User: The target is the tyrosine recombinase domain of Pseudomonas aeruginosa XerC: KLPRTLDADRALQLLDGAVEDDFIARRDQALLELFYSSGLRLSELVGLDLEWLDLKEGLVRVRGKGNKVRELPVGKAARQALEAWLPLRAQAAPEDGAVFIGRGGKRLTPRAIQLRVRQAGVRELGQHLHPHMLRHSFASHLLESSGDLRAVQELLGHADIATTQIYTHLDFQHLASVYD

The starting design is an 83-residue minibinder: DDDDEEEERVERLLEIAARLFARIRRRLPDSSDDDGDDIEDLENLLNRFEIMFNRSKRRGDDFDDALFHLRFFLRQYRRLLRR

Co-folded model of the target and the binder:
């Protein structure tokens, strides 16, 4: 069963419009941007507390199955949207550390988030939008390709050393042009 | 044109990342255990890299966000190689 996805033009239509400076608009924009930027599962977004969010470094930490914690990137647009949201969140006297709350200060439920995503999709795109559509893309279509991997094999041969050290010492710009 | 060169370079990095993912997915067994979750997490990071690349391309922005996301993909990929 193929998941439905949201292409880049539709994502711009959904995310890049003007956002009113009110509680619901800022919250919902930050929620959508974070979904799109980091690819959180619905349950991970519901459970996200402020202490797991590091906007200065552009990181969010989430707990997956088996209580494993992983770090995910938070892109520039998502950081900006969260920076606009958090002051309004603070004014609503949040009951706990939840990043996304309702006007009464309570953590949003999964159903509430699904409804907000659906309403944004209808309003901005004229279509029903589900949270998983913000996680998927068409990059997986490249998984069936087995093309010429010689440049990749050379990179992997050197990457048996620490990936961070290779990234620091390798110019991805140069590698991309050599691969041609 | 410098913008065209950077876009082409990052697009090739996306192709490389997709091929790395395809190789490691075939190496590790598909299951409901920790390996399955780790592969799904890596796929998510590949998808984020592609999404940020395409968004930056459409907006006419630099590709710093996309390359930031690539760092997370490479970190996770390396973790899986050591298993």
């Amino acid at each position: 069963k193929l998941p439905r996805t949201l292409d880049a033009d539709r994502a711009l239509q959904l995310l890049d419009g003007a956002v009113e400076d009110d509680f619901i608009a800022r919250r919902d924009q930050a929620l959508l941007e974070l979904f799109y930027s980091s690819g959180l599962r619905l349950s991970e977004l519901v459970g996200l507390d402020l202490e797991w969010l590091d906007l200065k470094e552009g990181l969010v930490r989430v707990r997956g199955k088996g209580n494993k914690v992983r770090e995910l990137p938070v892109g520039k647009a998502a950081r900006q949207a969260l920076e606009a949201w958090l002051p309004l969140r603070a004014q609503a006297a949040p009951e706990d550390g939840a990043v996304f709350i309702g006007r009464g200060g309570k953590r949003l439920t999964p159903r509430a988030i699904q409804l907000r995503v659906r309403q944004a999709g209808v309003r901005e795109l004229g279509q029903h939008l589900h949270p998983h559509m913000l996680r998927h893309s068409f990059a997986s279509h490249l998984l069936e390709s087995s093309g010429d991997l010689r440049a990749v094999q050379e990179l992997l041969g050197h990457a048996d050393i620490a990936t961070t050290q290779i990234y620091t010492h390798l110019d991805f710009q140069h590698l991309a042009s050599v691969y041609d | 044109d410098d913008d065209d060169e950077e876009e082409e370079r990052v697009e090739r990095l996306l192709e490389i990342a997709a091929r790395l993912f395809a190789r490691i997915r075939r190496r590790l067994p598909d299951s409901s255990d920790d390996d399955g979750d780790d592969i799904e997490d890596l796929e998510n990071l590949l998808n984020r890299f592609e999404i940020m690349f395409n968004r930056s391309k459409r907006r006419g922005d630099d590709f710093d966000d996309a390359l930031f996301h690539l760092r997370f993909f490479l970190r996770q990929y390396r973790r899986l190689l050591r298993r």

Where does it sit?

Expert: Binder helices 2 and 3 cover target Tyr36 to Arg41 and Arg70 to Lys76, while helix 1 lies against XerC's C-terminal region. Every structure and outcome here is a computed prediction, not an experimental measurement.

User: Call the best binder so far the reference. What do p.Asn47Leu, p.His69Met and p.Leu81Val do to it?

Expert: Asn47 rests on target Ser137, His69 hydrogen-bonds to target Ser37's backbone and touches Pro73, and Leu81 grazes target Leu156. Computed binding goes down sharply. In a shifted pose, Leu47 meets target Ser140 and Val81 meets target Val178. Met69 keeps the proline contact but loses the hydrogen bond, one possible cost among three changes.

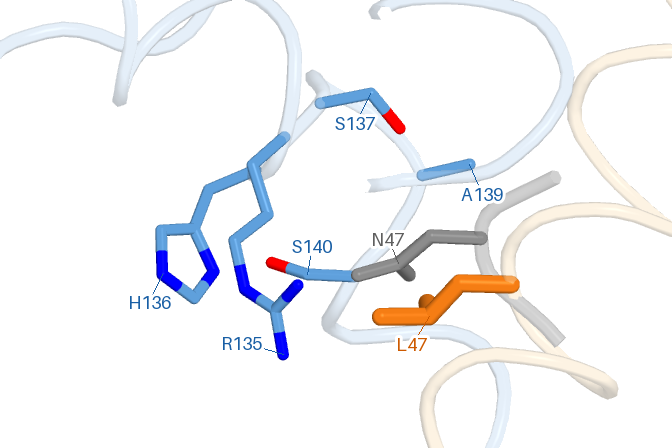
Binder p.Asn47Leu, old side chain gray and new orange, with target Ser137 and Ser140 in blue. Only one of the repeated predictions is pictured each time, with dashes for its possible hydrogen bonds; only those that persist from model to model count as bonds in the text.

User: What about p.Phe68His?

Expert: Phe68, on helix 3, lies against target Gly58 and Pro73. Computed binding holds about level, so the reference stays. Histidine keeps both contacts and hydrogen-bonds to the glycine's backbone, perhaps offsetting its less hydrophobic ring.

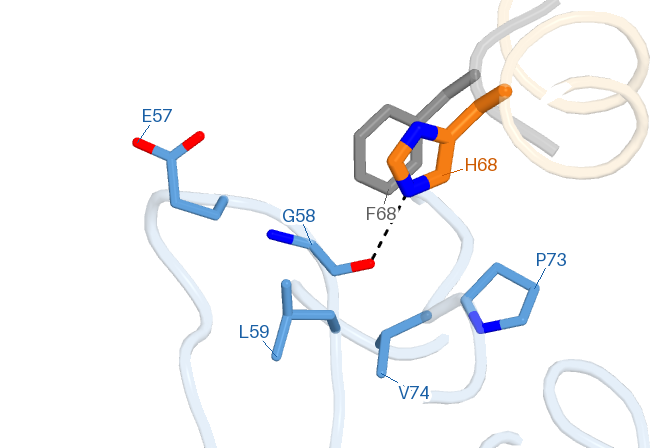
Binder p.Phe68His beside target Gly58 and Pro73.

User: And p.Glu11Arg, p.Asp41His and p.His69Tyr?

Expert: Glu11 has no steady partner, Asp41 forms salt bridges with target Arg41 and Arg70, and His69 contacts target Ser37 and Pro73. Computed binding goes up, and this mutant becomes the reference. Arg11 stays free, while His41 lies against target Arg70 and Leu72. Tyr69 hydrogen-bonds to the backbones of target Ser37, Pro73 and Gly75, and to the serine's side chain. A hydroxyl-tipped ring plausibly suits this backbone-lined niche, though no change can be credited alone.

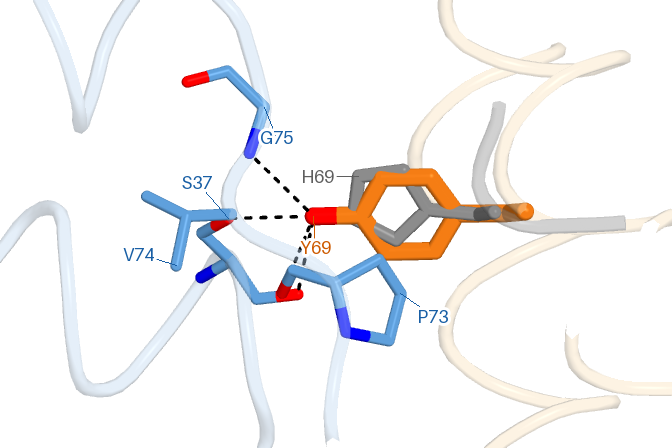
Binder p.His69Tyr with target Ser37, Pro73 and Gly75.

User: How do p.Leu20Ser, p.Asn44Ser and p.Tyr69Phe fare?

Expert: Leu20 touches target Leu156, Asn44 bonds to target Ser38's backbone, and Tyr69 holds the network just described. Computed binding barely moves, and nothing is kept. Ser20 meets target Leu155, and Ser44 only brushes XerC. Phe69 fills the same niche without hydrogen bonds, suggesting that the ring's packing matters more than the hydroxyl.

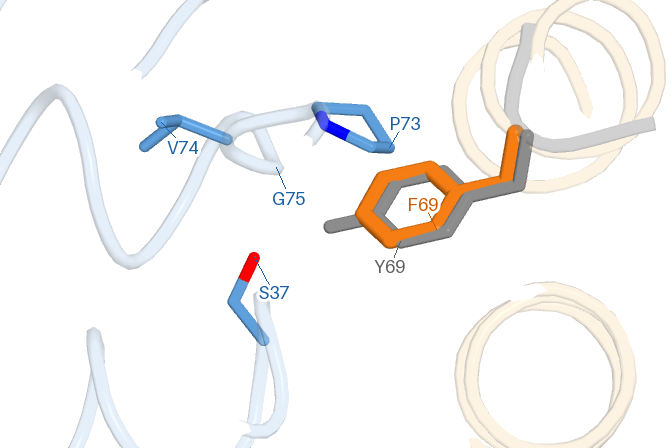
Binder p.Tyr69Phe with target Ser37 and Pro73 to Gly75.

User: What follows from p.Leu14Val, p.Ala18Phe and p.Leu45Met?

Expert: The original residues touch target Leu142, Phe138 and Pro73, respectively. Computed binding goes far down. The mutant cannot be placed reliably, so there are no new contacts to interpret. Crowding by the much larger Phe18 is only a guess.

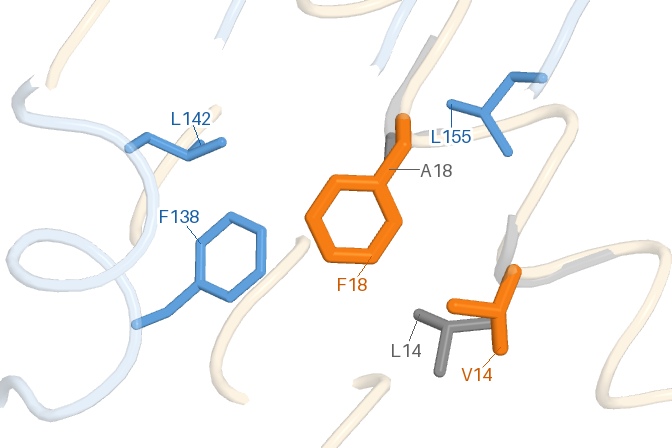
Binder p.Ala18Phe and p.Leu14Val near target Phe138 and Leu142, with the old binder overlaid on the new pose.

User: And p.Leu67Asp alone?

Expert: Leu67, on helix 3, makes no lasting contact with XerC. Computed binding goes up, making this the reference. Asp67 has no steady partner either, although Tyr69 now also touches target Val74. The contacts do not really explain the gain; replacing a possibly exposed hydrophobic residue with a charged one may help indirectly.

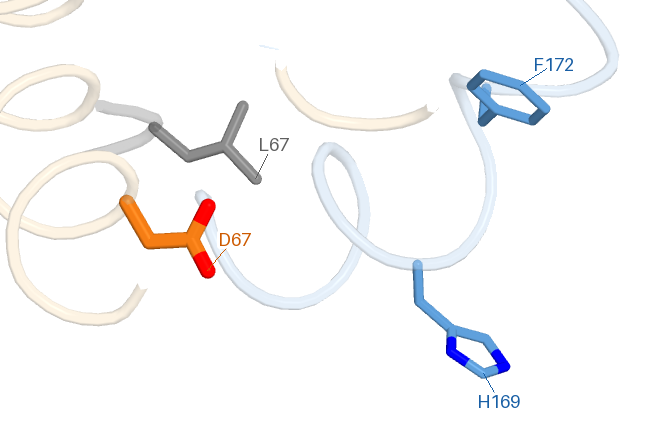
Binder p.Leu67Asp with target His169 and Phe172.

User: What about p.Asp33Ser, p.His41Tyr and p.Arg58His?

Expert: Asp33 is free in a loop, His41 touches target Arg70 and Leu72, and Arg58 pairs with target Asp9 and leans on Leu12. Computed binding is much the same, and the reference stands. Ser33 stays free, Tyr41 adds a bond to target Glu71's backbone, and His58 loses the salt bridge. Gain and loss may cancel.

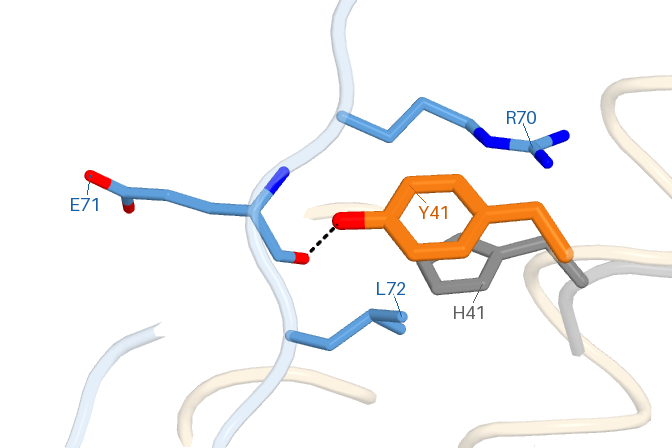
Binder p.His41Tyr beside target Arg70, Glu71 and Leu72.

User: What does p.Arg12Phe do?

Expert: Arg12, on helix 1, rests against target Phe172. The change sends computed binding down. The pose shifts, placing Phe12 against target Glu154, Leu155, His158 and Ile161, and binder Glu5 near target Asp160. Repulsion between those last two may contribute, and the added packing is evidently not enough.

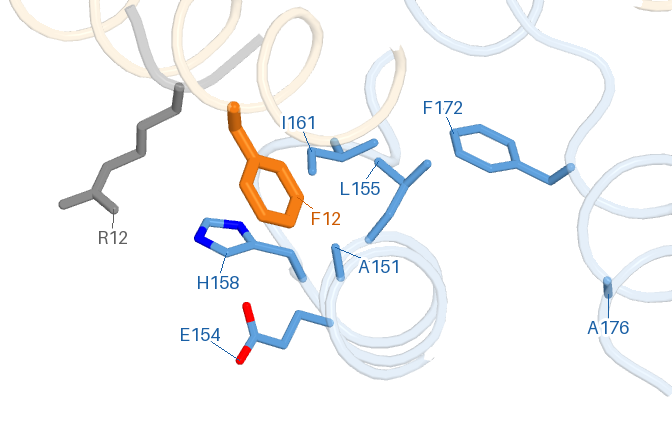
Binder p.Arg12Phe with target Leu155, His158 and Phe172.

User: And p.Arg26Ser, p.Arg55Leu and p.Tyr69Ser?

Expert: Arg26 grazes target Leu149, Arg55 bridges target Asp16 and Glu33 while touching Leu12, and Tyr69 fills its niche. Computed binding drops steeply. Ser26 is free, Leu55 keeps only the leucine contact, and Ser69 scarcely reaches target Pro73. Losing both the salt bridges and the ring is the likely cause, in unknown proportions.

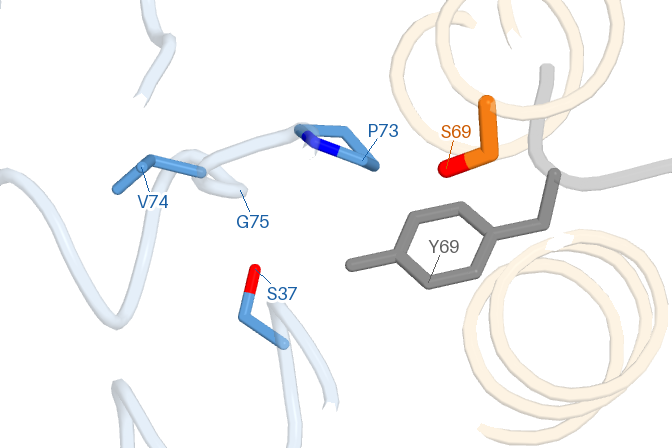
Binder p.Tyr69Ser with target Ser37, Pro73 and Gly75.

User: How about p.Ile16Arg, p.His41Asp and p.Leu70Tyr?

Expert: Ile16 sits against target Leu155 and Tyr179, His41 against target Arg70 and Leu72, and Leu70 brushes target Tyr167. Computed binding goes down. Asp41 regains its original salt bridges, but Arg16 and Tyr70 find no steady partners. Lost hydrophobic packing may outweigh the restored charge pairs.

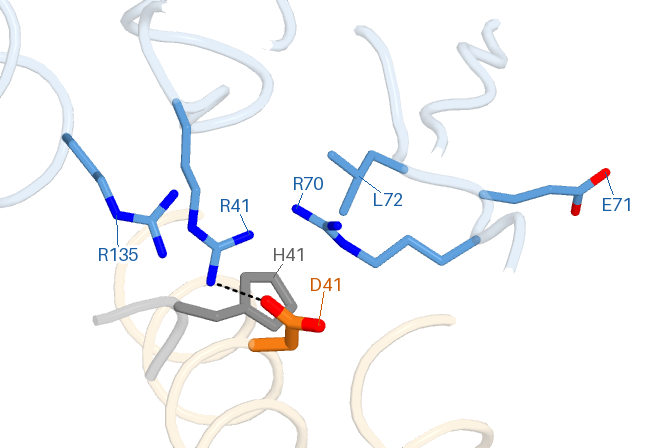
Binder p.His41Asp with target Arg41, Arg70 and Leu72.

User: What happens with p.Arg19Met, p.Asn47Ser and p.Arg48Asn?

Expert: Arg19 touches target Ser146, and Asn47 skims target Ser137 and Phe138. Arg48 bonds to target Tyr36's backbone and lies along Ser38 and Gly39. Here computed binding falls. Met19 adds target Leu175, Ser47 bonds to target Phe138's backbone, and Asn48 bonds to target Ser38's instead of Tyr36's. Asparagine may be too short to replace the arginine, though that change is not isolated.

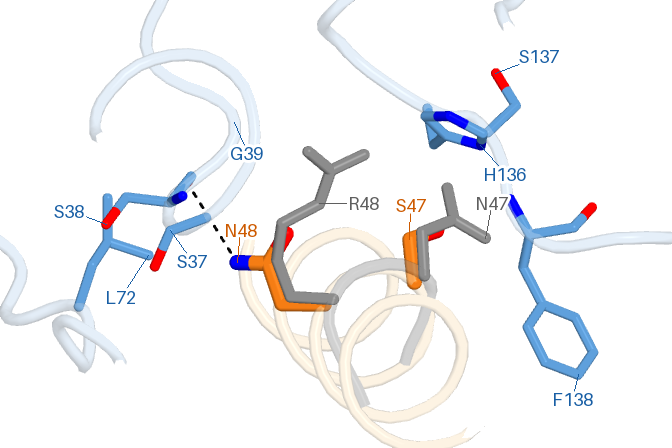
Binder p.Arg48Asn and p.Asn47Ser with target Ser38, Gly39 and Phe138.

User: And p.Ala17Ser, p.Asn47Ile and p.Asn54Glu?

Expert: Only Asn47 has any regular contact, lightly, with target Ser137 and Phe138. Computed binding goes up slightly, and all three changes enter the reference. Ile47 just brushes target Pro131, and the other two remain free. The pose shifts and binder Arg48 gains target Ser37, but the contacts offer no clear explanation.

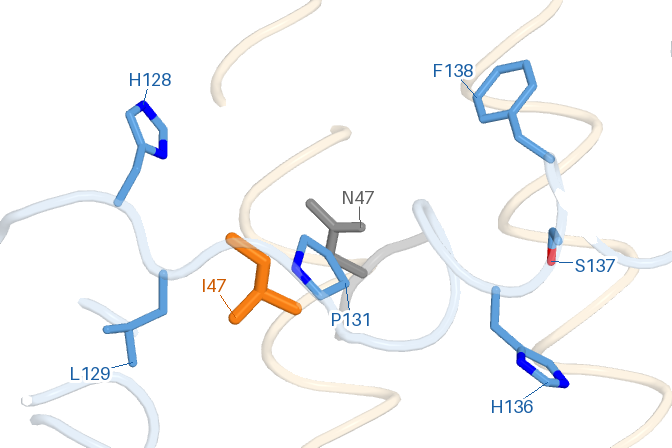
Binder p.Asn47Ile with target Pro131, Ser137 and Phe138.

User: What does p.Phe68His do on this reference?

Expert: Phe68 still lies against target Gly58 and Pro73. Computed binding probably goes down. His68 again adds its backbone bond, but binder Asp62 loses its salt bridge to target Lys76, and Tyr69 its packing against target Ser37. Since the same change is neutral earlier, any cost seems to depend on the surrounding pose.

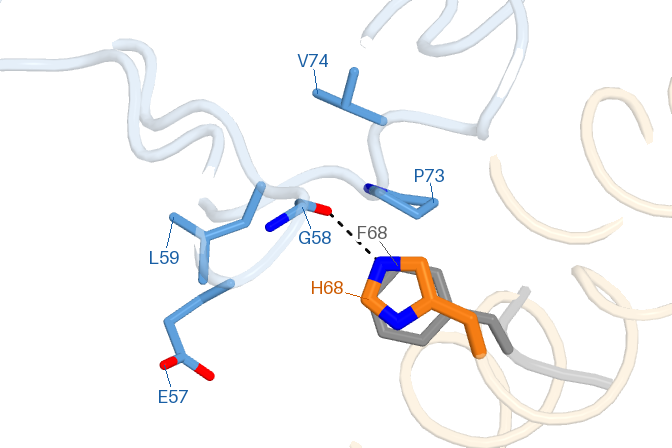
Binder p.Phe68His near target Gly58, Leu59 and Pro73.

User: How do p.Glu50Gln, p.Arg59His and p.Phe72Tyr fare?

Expert: Glu50 is free, Arg59 pairs with target Asp16, and Phe72 nestles among target Leu59, Glu71, Leu72 and Pro73. There is a large fall in computed binding. Gln50 bonds to target Ala139's backbone, His59 trades the salt bridge for a hydrogen bond, and Tyr72 keeps only the proline. A hydroxyl may fit that largely nonpolar patch poorly, and the lost charge pair could add to the cost.

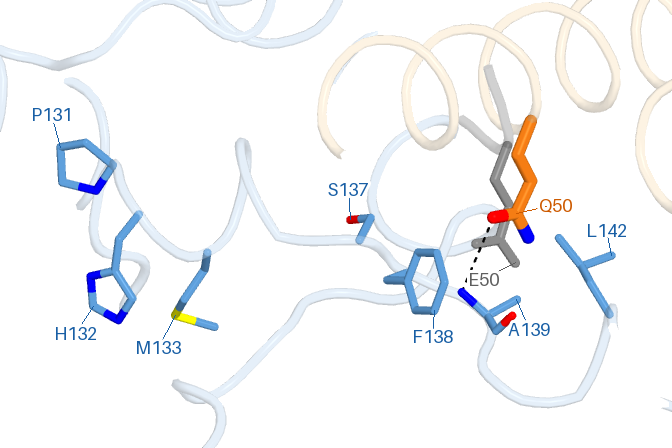
Binder p.Glu50Gln with target Phe138 and Ala139.

User: What about p.Glu50Ile, p.Asp67Leu and p.Leu70Tyr?

Expert: Neither acidic residue has a steady partner, while Leu70 touches target Leu155. Computed binding stays about even, leaving the reference in place. Ile50 reaches target Leu143, Leu149 and Val152, Leu67 is free, and Tyr70 grazes target Ala176. The new hydrophobic packing may compensate for giving up Asp67.

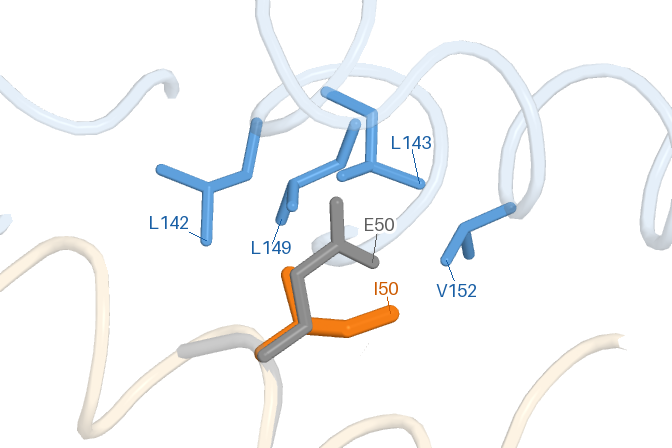
Binder p.Glu50Ile with target Leu143, Leu149 and Val152, the old binder overlaid on the new pose.

User: And p.Glu15Ala, p.Ser56Asn and p.Phe68His?

Expert: Glu15 and Ser56 lack lasting contacts, and Phe68 touches target Gly58 and Pro73. Computed binding is essentially unchanged, so none is kept. Ala15 skims target Leu142, Asn56 is free, and His68 makes its usual backbone bond, again with no apparent benefit.

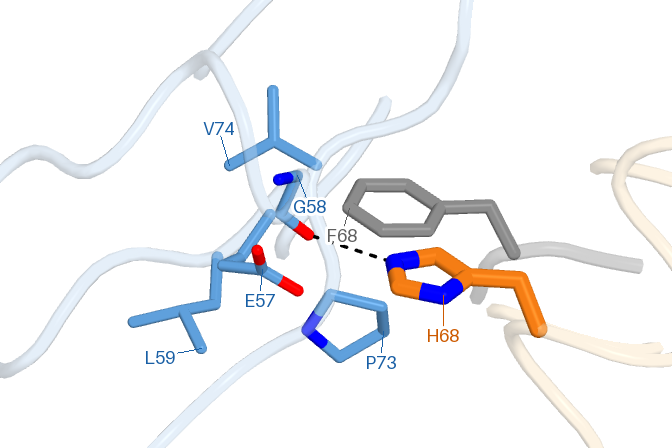
Binder p.Phe68His with target Glu57, Gly58 and Pro73.

User: What does p.Ile51Leu do?

Expert: Ile51, on helix 2, lightly touches target Tyr36 and Leu129. Computed binding holds steady, as does the reference. Leu51 settles against target Tyr36 and Phe138, but binder Arg19 and Arg48 lose contacts as the pose shifts, perhaps an even trade.

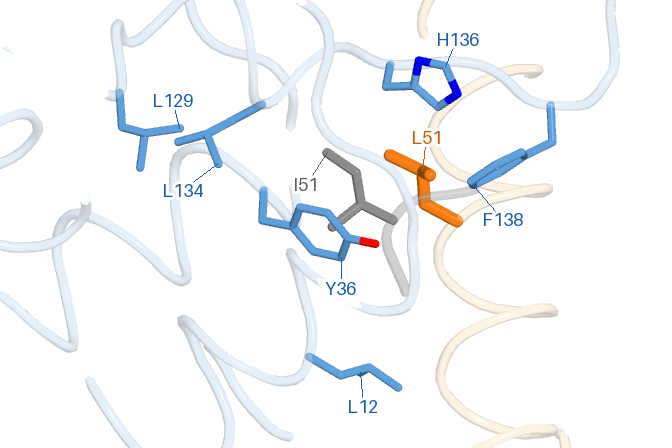
Binder p.Ile51Leu with target Tyr36, Leu129 and Phe138.

User: How about p.Glu40Asp, p.His41Asn and p.Arg59Asn?

Expert: Glu40 pairs with target Arg41, His41 covers target Arg70 and Leu72, and Arg59 pairs with target Asp16. Computed binding goes down. Asp40 loses its partner, Asn41 bonds to target Arg70 but leaves Leu72, and Asn59 hardly reaches target Asp16. These shorter side chains probably cannot span the gaps, even where the charge is preserved.

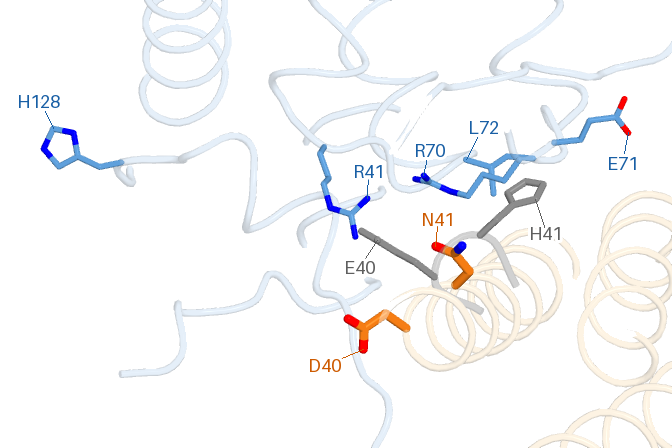
Binder p.His41Asn and p.Glu40Asp with target Arg41, Arg70 and Leu72.

User: Which design is best overall?

Expert: The reference carrying p.Glu11Arg, p.Ala17Ser, p.Asp41His, p.Asn47Ile, p.Asn54Glu, p.Leu67Asp and p.His69Tyr has computed binding far above the start, with a confidently predicted interface. Its sequence is: DDDDEEEERVRRLLEISARLFARIRRRLPDSSDDDGDDIEHLENLLIRFEIMFERSKRRGDDFDDADFYLRFFLRQYRRLLRR

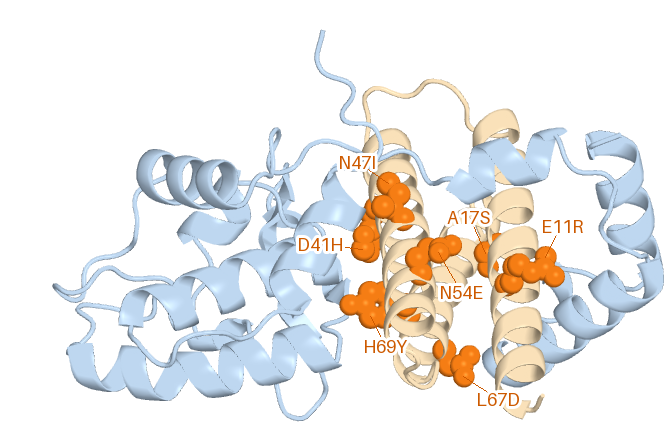
The whole final complex, target pale blue and binder pale orange, with side chains that differ from the start as orange spheres.

User: What does this target want from a binder?

Expert: The predictions favor aromatic rings from helix 3 around target Pro73: Phe68, tyrosine or phenylalanine at 69, and Phe72. On helix 2 they favor a ring at 41, against target Arg70 and Leu72, and long charged side chains. Binder Glu40 reaches target Arg41, Arg48 reaches target Tyr36's backbone, and Arg55 and Arg59 meet the acidic patch at target Asp16. Aspartate is preferred to leucine at binder position 67, despite making no steady contact.

They disfavor mutants that remove the ring at 69, add a hydroxyl at 72, or shorten those charged residues, though that evidence comes from combined changes. Helix 1 changes partners from pose to pose, so its contacts are a weaker guide, but phenylalanine at 12 lowers computed binding. An extra contact or hydrogen bond is not by itself a predicted gain.